# Designing a minibinder against DNA phosphorothioation-associated protein 4

The target is DNA phosphorothioation-associated protein 4, from Halobacteria.

Target sequence: MSFRLSDDAREYFDDIEDKSSTGRFDSMWDKYYFAAMIGIKARDRVPIDKEPSAEPFVDTVIEDYADQKFELYAALIMAEINRQHIPKEEEDEIRELMLNILDSTDPTRLSDHGKELLNCYAEQGHKILQNSGPTPKEFDEFLRQYHKVLNEI

Starting binder: MKLEEAEKKLEEAEEKLFEEGFKLFKEFEKNPSDESYNKLWKELMKLLKEYFKYKDKALEAKKKQ

Co-folded model of the target and the binder:
């Protein structure tokens, strides 16, 4: 299972990067991470049967994000607990959720299901960004819009 | 509990979750074993429960405002 960013999401970020004179995204992972964090913060994702089918761009979290892996995984778990309304007292249910999201033998990696969920959060996160206003023409304008959206949700 | 206090406790619980969880994560990466595996899951559960405890308290305090 791999990380996937939809063609529509790629086009959104590519338009900003192609037009900008103030900066650019360092990688596809940056674009994906921005989108995923918006979806996670909003507790909102597309359903699993609507997961993007676009070509994968990487199979693992890239090394530049090694120090952020746990924050990402924890945020994903917290979002799913919230979205599914699992009470904090239901330890067996929370443990099962965590074992379904993290690799059951190596919890420093996402499971296949965890990657599917993250792809779904990224797709919804891109839709939220795209619908929050006019597409930014500059990278620094994107960063300001991104932080505004993130703080509003 | 007052909303301001609940929100501060929630922020502290979230910071602790990320800081301590990161350490547990790195410990497992460095020395994968049954012991580090079980410690990671056990401590993550505790950290998550603390976070959601204060998330609930903050929500309750907000509803009373």
């Amino acid at each position: 299972m791999s990380f996937r960013l939809s063609d529509d999401a790629r086009e959104y970020f590519d338009d900003i990067e192609d037009k900008s004179s103030t900066g650019r995204f360092d990688s596809m992972w940056d674009k994906y991470y921005f989108a995923a964090m918006i979806g996670i913060k909003a507790r909102d994702r597309v359903p699993i049967d609507k997961e993007p089918s676009a070509e994968p761009f990487v199979d693992t979290v890239i090394e530049d994000y090694a120090d952020q892996k746990f924050e990402l995984y924890a945020a994903l778990i917290m979002a799913e607990i919230n979205r599914q309304h699992i009470p904090k007292e239901e330890e067996d249910e929370i443990r099962e959720l965590m074992l379904n999201i993290l690799d059951s033998t190596d919890p420093t990696r996402l499971s296949d299901h965890g990657k599917e969920l993250l792809n779904c959060y990224a797709e919804q996160g891109h839709k939220i960004l795209q619908n929050s206003g006019p597409t930014p023409k500059e990278f620094d304008e994107f960063l300001r819009q991104y932080h505004k959206v993130l703080n509003e949700i | 509990m007052k909303l301001e206090e609940a929100e501060k406790k929630l922020e502290e619980a979230e910071e602790k979750l990320f800081e301590e969880g990161f350490k547990l994560f790195k410990e497992f990466e460095k020395n994968p074993s049954d012991e580090s595996y079980n410690k990671l899951w056990k401590e993550l559960m505790k950290l998550l429960k603390e976070y959601f405890k204060y998330k609930d308290k903050a929500l309750e305090a907000k509803k009373k405002q």

All structures and binding outcomes here are computed predictions, not laboratory measurements.

## 1. Glu14Asp

Problem: Would Glu14Asp hurt how this binder sticks to the target?

Solution: Yes, it is predicted to hurt badly. Glu14, on the binder's first helix, only grazes target Met78. Aspartate keeps the charge and is one carbon shorter, yet the mutant cannot be placed reliably. So faint a contact does not explain the loss. The starting design remains the running best.

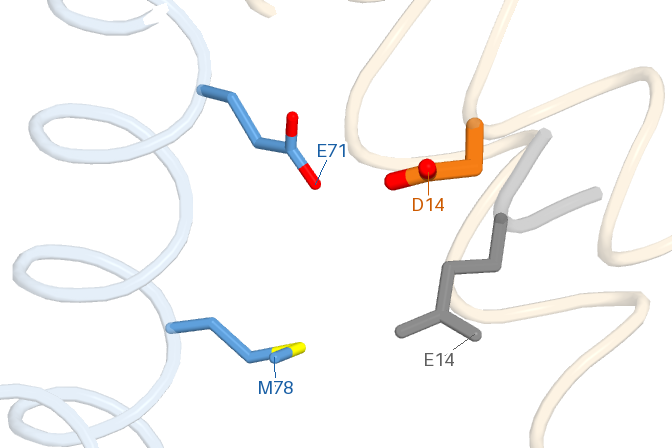
Glu14Asp is shown with the old side chain in gray, the new one in orange, and target Glu71 and Met78 in blue. The close-ups each come from a single predicted structure, whose polar contacts are dashed; some don't hold up in repeat predictions, and the text doesn't count them.

## 2. Phe28Asp

Problem: Does Phe28Asp reduce binding to the target?

Solution: Yes, predicted binding falls sharply. Phe28, on the binder's first helix, rests against the target loop at Asp106, Pro107 and Thr108. With aspartate, no convincing complex emerges. The change probably both uncovers Pro107 and puts a repelling charge near Asp106.

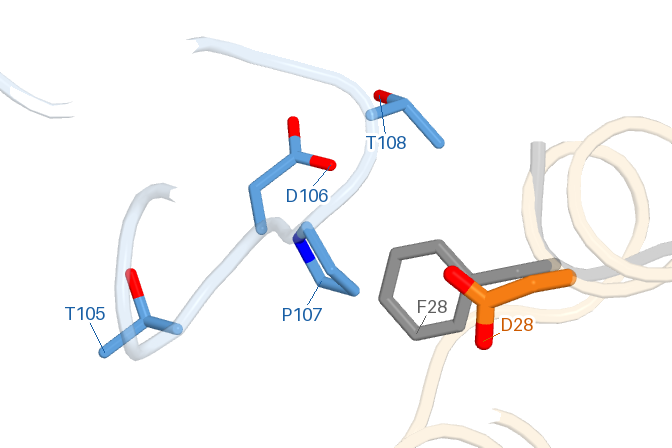
Phe28Asp is laid onto the earlier design's pose, with target Thr105, Asp106, Pro107 and Thr108.

## 3. Leu48Lys

Problem: Can you tell me whether Leu48Lys makes this a weaker binder?

Solution: Yes, a much weaker one, by prediction. Leu48, on the binder's second helix, lies against target Met98, while the mutant's placement is uncertain. Lysine's charge would likely be costly to bury against this greasy surface.

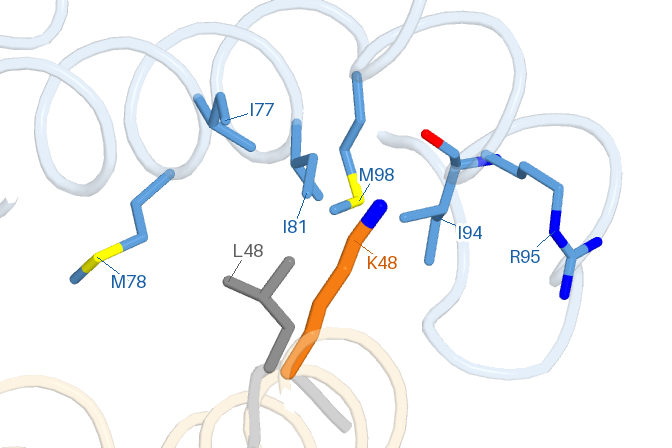
Leu48Lys is laid onto the earlier design's pose, with target Ile77, Met78, Ile81, Ile94, Arg95 and Met98.

## 4. Tyr37Val

Problem: How would you characterise the impact of Tyr37Val on the bound state?

Solution: The modelled bound state is destabilised. From the binder's second helix, Tyr37 hydrogen-bonds to the backbone of target Ser104 and touches Ser104, Thr105 and Pro107. The mutant has no dependable pose. Valine lacks the hydroxyl and is presumably too short to reach this loop.

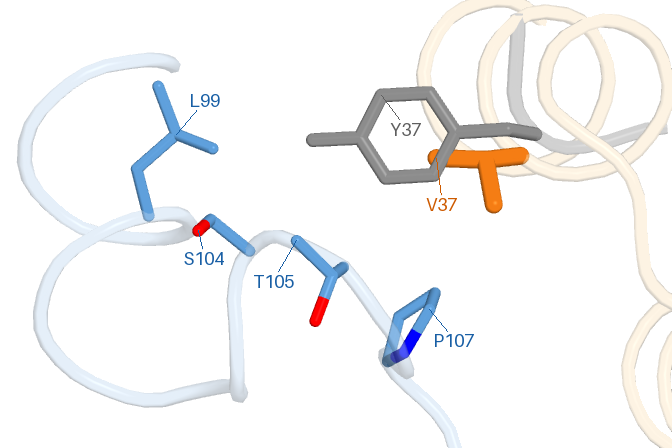
Tyr37Val appears with target Leu99, Ser104, Thr105 and Pro107.

## 5. Leu44Val

Problem: Would Leu44Val hurt the binder's hold on the target?

Solution: Yes, the expected damage is large. Leu44, on the binder's second helix, meets target Phe70 and Met98; with valine, the docking becomes uncertain. Valine is also nonpolar, but it is shorter and less favorable in a helix, and either difference might matter.

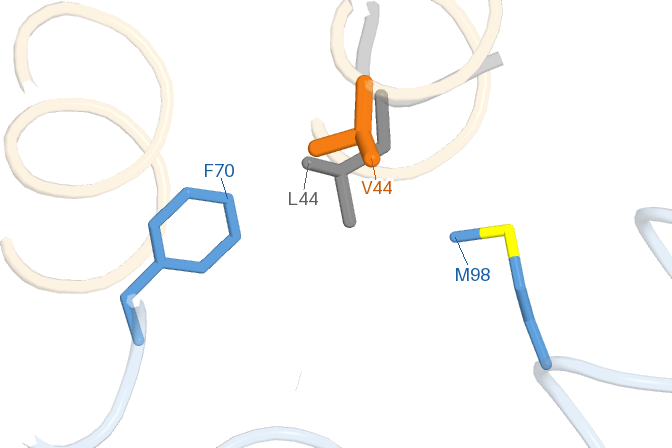
Leu44Val is shown with target Phe70 and Met98.

## 6. Met45Lys

Problem: Does Met45Lys reduce binding?

Solution: Yes, it greatly reduces computed binding. Met45, on the binder's second helix, sits against target Ile94 and Arg95. The mutant finds no clear position. Lysine is similarly long and flexible, but its charged tip may be poorly tolerated where methionine makes nonpolar contact.

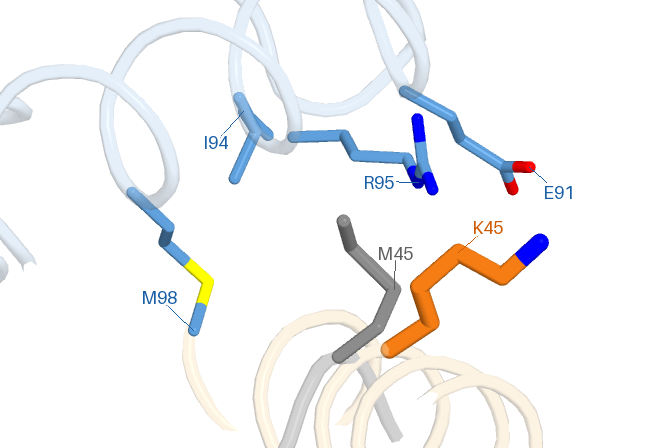
Met45Lys appears with target Glu91, Ile94, Arg95 and Met98.

## 7. Phe25His

Problem: I wonder, does Phe25His make this a weaker binder?

Solution: Yes, it is predicted to be far weaker. Phe25, on the binder's first helix, nestles among target Phe70, Tyr73, Pro107 and Thr108. Histidine yields no trustworthy complex. Its smaller, more polar ring probably suits this largely hydrophobic site poorly.

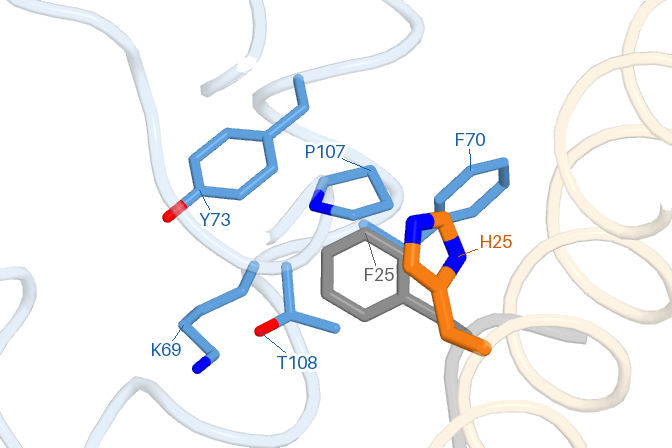
Phe25His is laid onto the earlier design's pose, with target Lys69, Phe70, Tyr73, Pro107 and Thr108.

## 8. Phe52Tyr

Problem: What does Phe52Tyr do to the bound state?

Solution: It strongly destabilises the predicted complex. Phe52, on the binder's second helix, contacts target Met78, Ile81 and Lys88. Tyrosine adds only a hydroxyl, yet leaves the pose in doubt. The site may lack room for the extra atom, or a partner for its polarity.

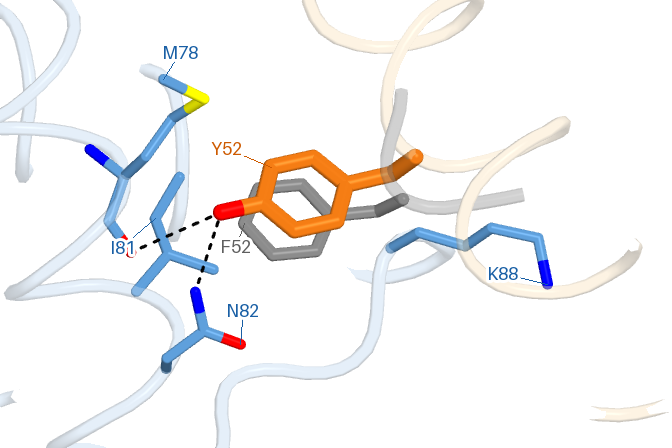
Phe52Tyr is shown with target Met78, Ile81, Asn82 and Lys88.

## 9. Phe25Met

Problem: Would Phe25Met hurt how the binder sticks?

Solution: Yes, it is expected to hurt severely. Binder Phe25 spans the target's helical Phe70 and Tyr73 and its loop residues Pro107 and Thr108. The methionine mutant cannot be docked with confidence. Hydrophobicity alone seems insufficient, perhaps because a flexible chain cannot replace a flat ring.

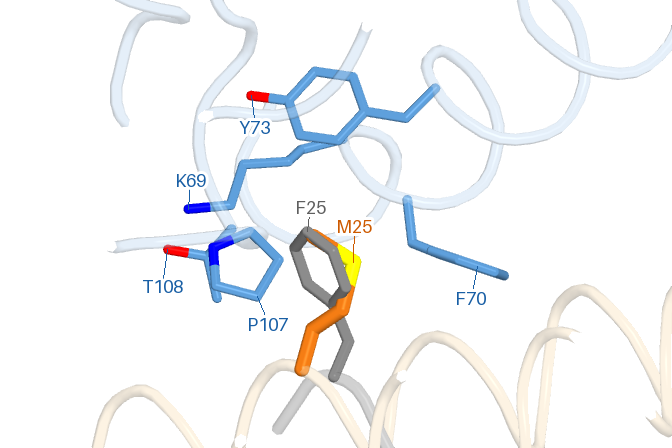
Phe25Met appears with target Lys69, Phe70, Tyr73, Pro107 and Thr108.

## 10. Phe25Leu

Problem: Does Phe25Leu reduce binding to the target?

Solution: Yes, predicted binding drops steeply. Leucine removes the binder ring that meets target Phe70, Tyr73 and the Pro107 loop, and no reliable arrangement remains. Taken together, histidine, methionine and leucine suggest that this site needs a side chain that is at once large, aromatic and nonpolar.

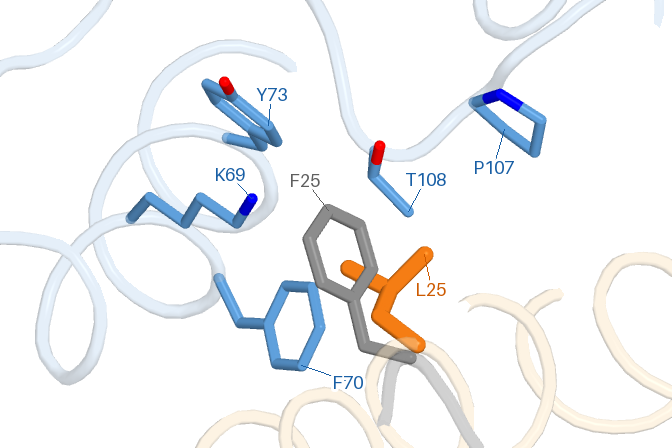
Phe25Leu is shown with target Lys69, Phe70, Tyr73, Pro107 and Thr108.

## 11. Met45Glu

Problem: Might you tell me whether Met45Glu makes a weaker binder?

Solution: Yes, far weaker in the prediction. Binder Met45 touches target Ile94 and Arg95, and although glutamate could in principle pair with arginine, no credible pose results. Both charges fare badly here, which suggests that nonpolar packing is what counts. The starting design is still the running best.

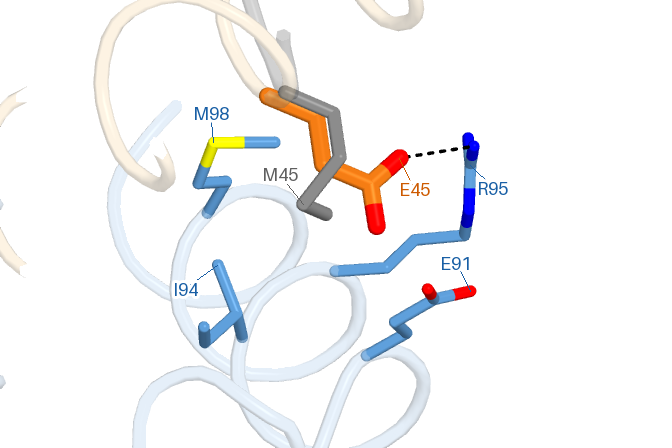
Met45Glu appears with target Glu91, Ile94, Arg95 and Met98.

## 12. Phe22Tyr

Problem: How would you characterise the impact of Phe22Tyr on the bound state?

Solution: The modelled bound state is stabilised. Phe22, on the binder's first helix, lies against target Asp67 and Phe70. Tyr22 gives up the Phe70 contact but stays against Asp67 and hydrogen-bonds to it. A carboxylate is a good partner for a hydroxyl, which plausibly explains the gain. This mutant becomes the running best.

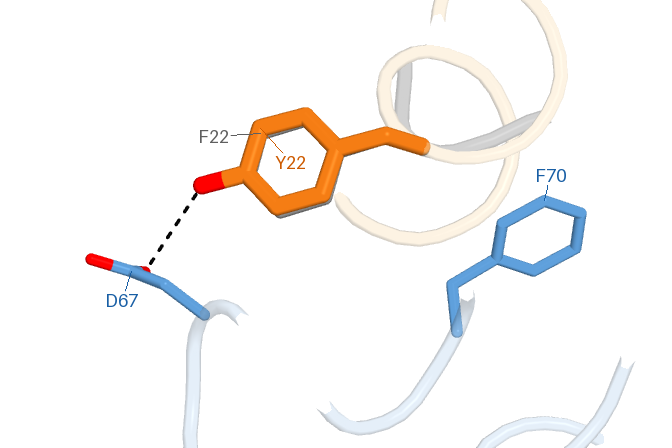
Phe22Tyr is shown with target Asp67 and Phe70.

## 13. Glu29Ala

Problem: With Tyr22 in place, would Glu29Ala hurt how the binder sticks?

Solution: Yes, it is predicted to hurt a great deal. Glu29, on the binder's first helix, forms a salt bridge with target Lys69 and touches Thr108. With alanine, the binder's position is unresolved, possibly because that charge pair helps anchor the helix.

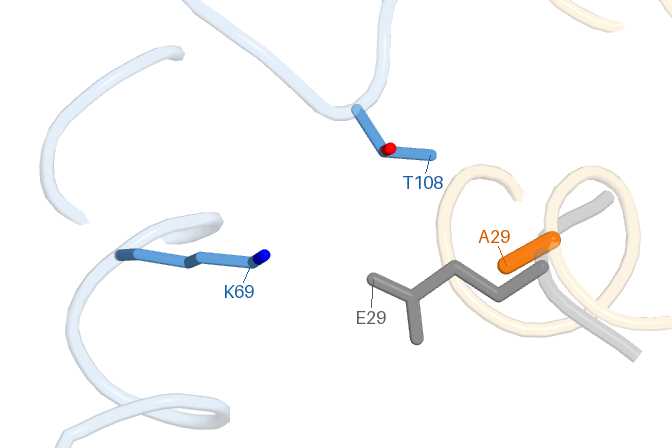
Glu29Ala appears with target Lys69 and Thr108.

## 14. Asp56Trp

Problem: Does Asp56Trp reduce binding?

Solution: Yes, computed binding is much reduced. Asp56, on the binder's second helix, makes a salt bridge with target Lys88, and the mutant has no convincing pose. The lost charge may contribute, but so may the difficulty of fitting a bulky indole beside this target loop.

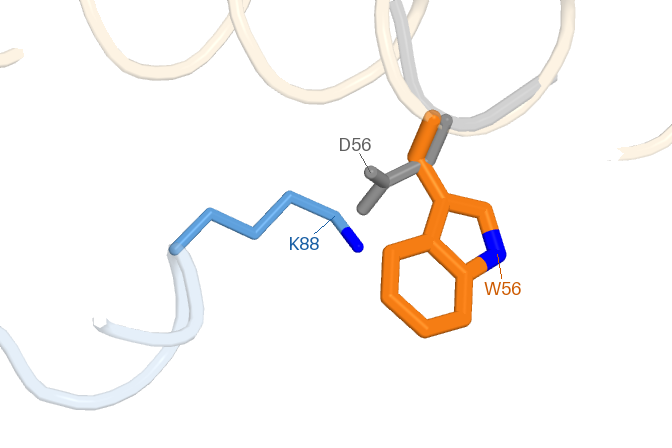
Asp56Trp is laid onto the earlier design's pose, with target Lys88.

## 15. Tyr51Val

Problem: Could you say whether Tyr51Val makes this a weaker binder?

Solution: Yes, a weaker binder is predicted. Tyr51, on the binder's second helix, presses against target Met78, which valine only brushes. Binder Met45 also loses contact with target Glu91. Valine appears too short to fill the space, and the running best keeps its tyrosine.

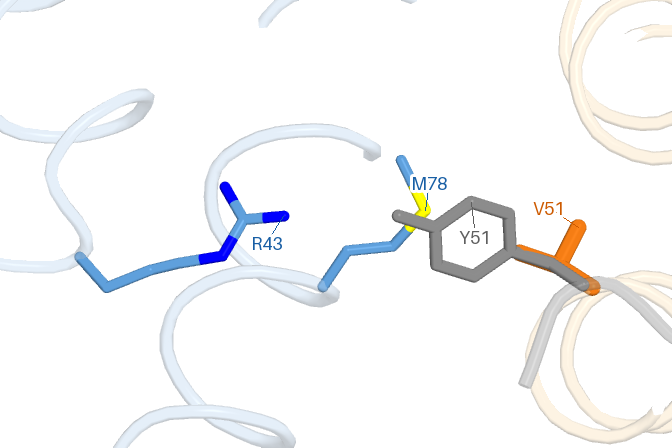
Tyr51Val is shown with target Arg43 and Met78.

## 16. Phe52Tyr

Problem: How does Phe52Tyr affect the bound state now that the binder carries Tyr22?

Solution: The predicted complex is again strongly destabilised. Where binder Phe52 meets target Met78, Ile81 and Lys88, tyrosine gives no dependable fit. The same result in two backgrounds points to a local problem with the hydroxyl, whether its bulk or its polarity.

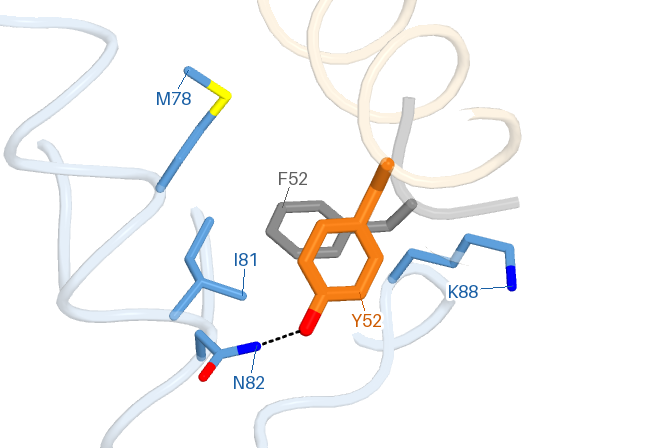
Phe52Tyr appears with target Met78, Ile81, Asn82 and Lys88.

## 17. Phe52Val

Problem: Would Phe52Val hurt how this binder sticks to the target?

Solution: No, it is actually predicted to help greatly. Binder Val52 gives up target Met78, keeps Ile81 and Lys88, and adds Pro87 and Ile94. Elsewhere, binder Leu17 reaches target Ala74, binder Leu48 reaches target Ile94, and binder Lys26 forms a salt bridge with target Asp67.

Binder Lys55 no longer sits near the like charge of target Arg43, though the salt bridge from binder Asp56 to target Lys88 also disappears. Such widespread shifts suggest that a smaller nonpolar side chain lets the whole binder settle better. Val52 joins Tyr22 in the running best.

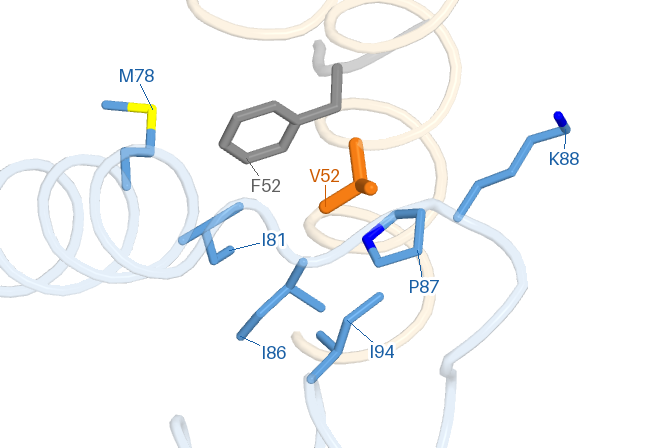
Phe52Val is shown with target Met78, Ile81, Ile86, Pro87, Lys88 and Ile94.

## 18. Gly21Ser

Problem: Does Gly21Ser reduce binding to the target?

Solution: No, it increases predicted binding. Gly21, on the binder's first helix, just skims target Phe70, and serine just skims Ala74. Binder Phe18, Tyr22 and Phe25 gain contacts with target Ala75, Phe70 and Leu102 respectively, while binder Leu17, Glu29 and Leu44 lose theirs with target Ala74, Thr108 and Phe70.

This exchange does not clearly explain the gain, though replacing flexible glycine may steady the helix. Ser21 is carried into the running best.

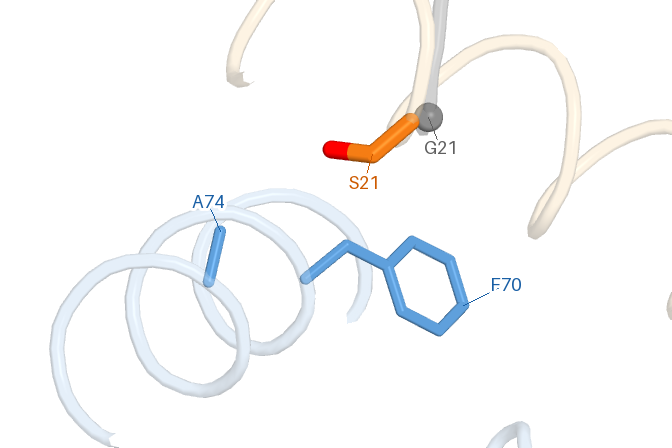
Gly21Ser appears with target Phe70 and Ala74.

## 19. Phe28Ile

Problem: I wonder whether you can tell me: does Phe28Ile make a weaker binder?

Solution: Yes, it is expected to be much weaker. Binder Phe28 covers target Asp106, Pro107 and Thr108, whereas isoleucine reaches only Thr108. Binder Tyr37 also loses its packing and hydrogen bond with target Ser104. Since aspartate and isoleucine both fare badly, the loop seems to need the broad ring. The change is not kept.

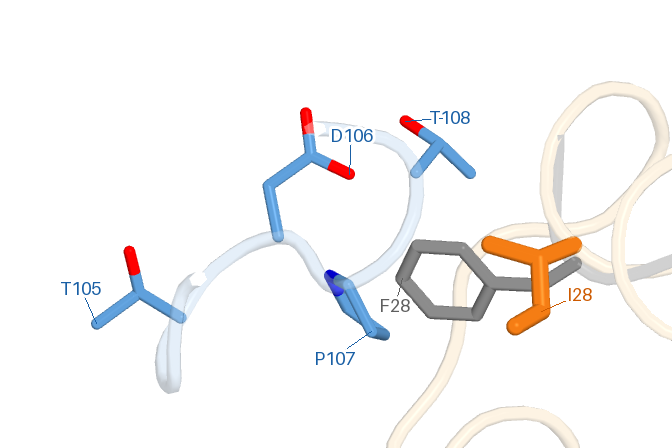
Phe28Ile is shown with target Thr105, Asp106, Pro107 and Thr108.

## What this target wants from a binder

The best design overall is Gly21Ser/Phe22Tyr/Phe52Val. It is predicted to bind far better than the starting design, and its interface is modelled with confidence.

Final binder: MKLEEAEKKLEEAEEKLFEESYKLFKEFEKNPSDESYNKLWKELMKLLKEYVKYKDKALEAKKKQ

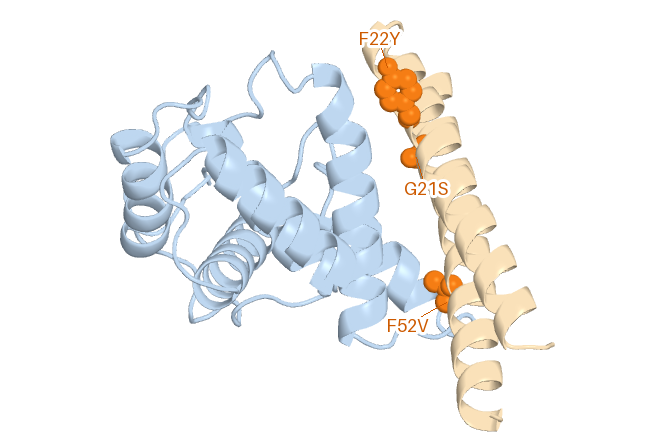
The whole final complex is shown with the target in pale blue, the binder in pale orange, and the side chains that differ from the start as orange spheres.

The predictions favor aromatic rings against the target loop from Ser104 to Thr108: phenylalanine at binder positions 25 and 28, and tyrosine at 37 to reach the loop's backbone. Over target Ile94 and Met98, they favor the binder's nonpolar Leu44, Met45 and Leu48. Binder Tyr51 covers target Met78 and, in the final model, hydrogen-bonds to target Arg43 and Asn82. Binder Leu17, Phe18, Leu40 and Trp41 also pack into the interface, but no mutant tests them.

Polar groups are favored where the target offers a partner, as with binder Tyr22 at target Asp67 and binder Glu29 at target Lys69. At binder position 52, compact valine does far better than either aromatic tried, and at 21 serine is preferred to glycine.

The predictions argue against charges at binder positions 45 and 48, replacing the rings at 25, 28, 37 and 51, shortening Leu44 or Glu29, and adding bulk at 52 or 56. They also disfavor aspartate in place of binder Glu14, a reminder that a residue with little visible contact is not always free to change.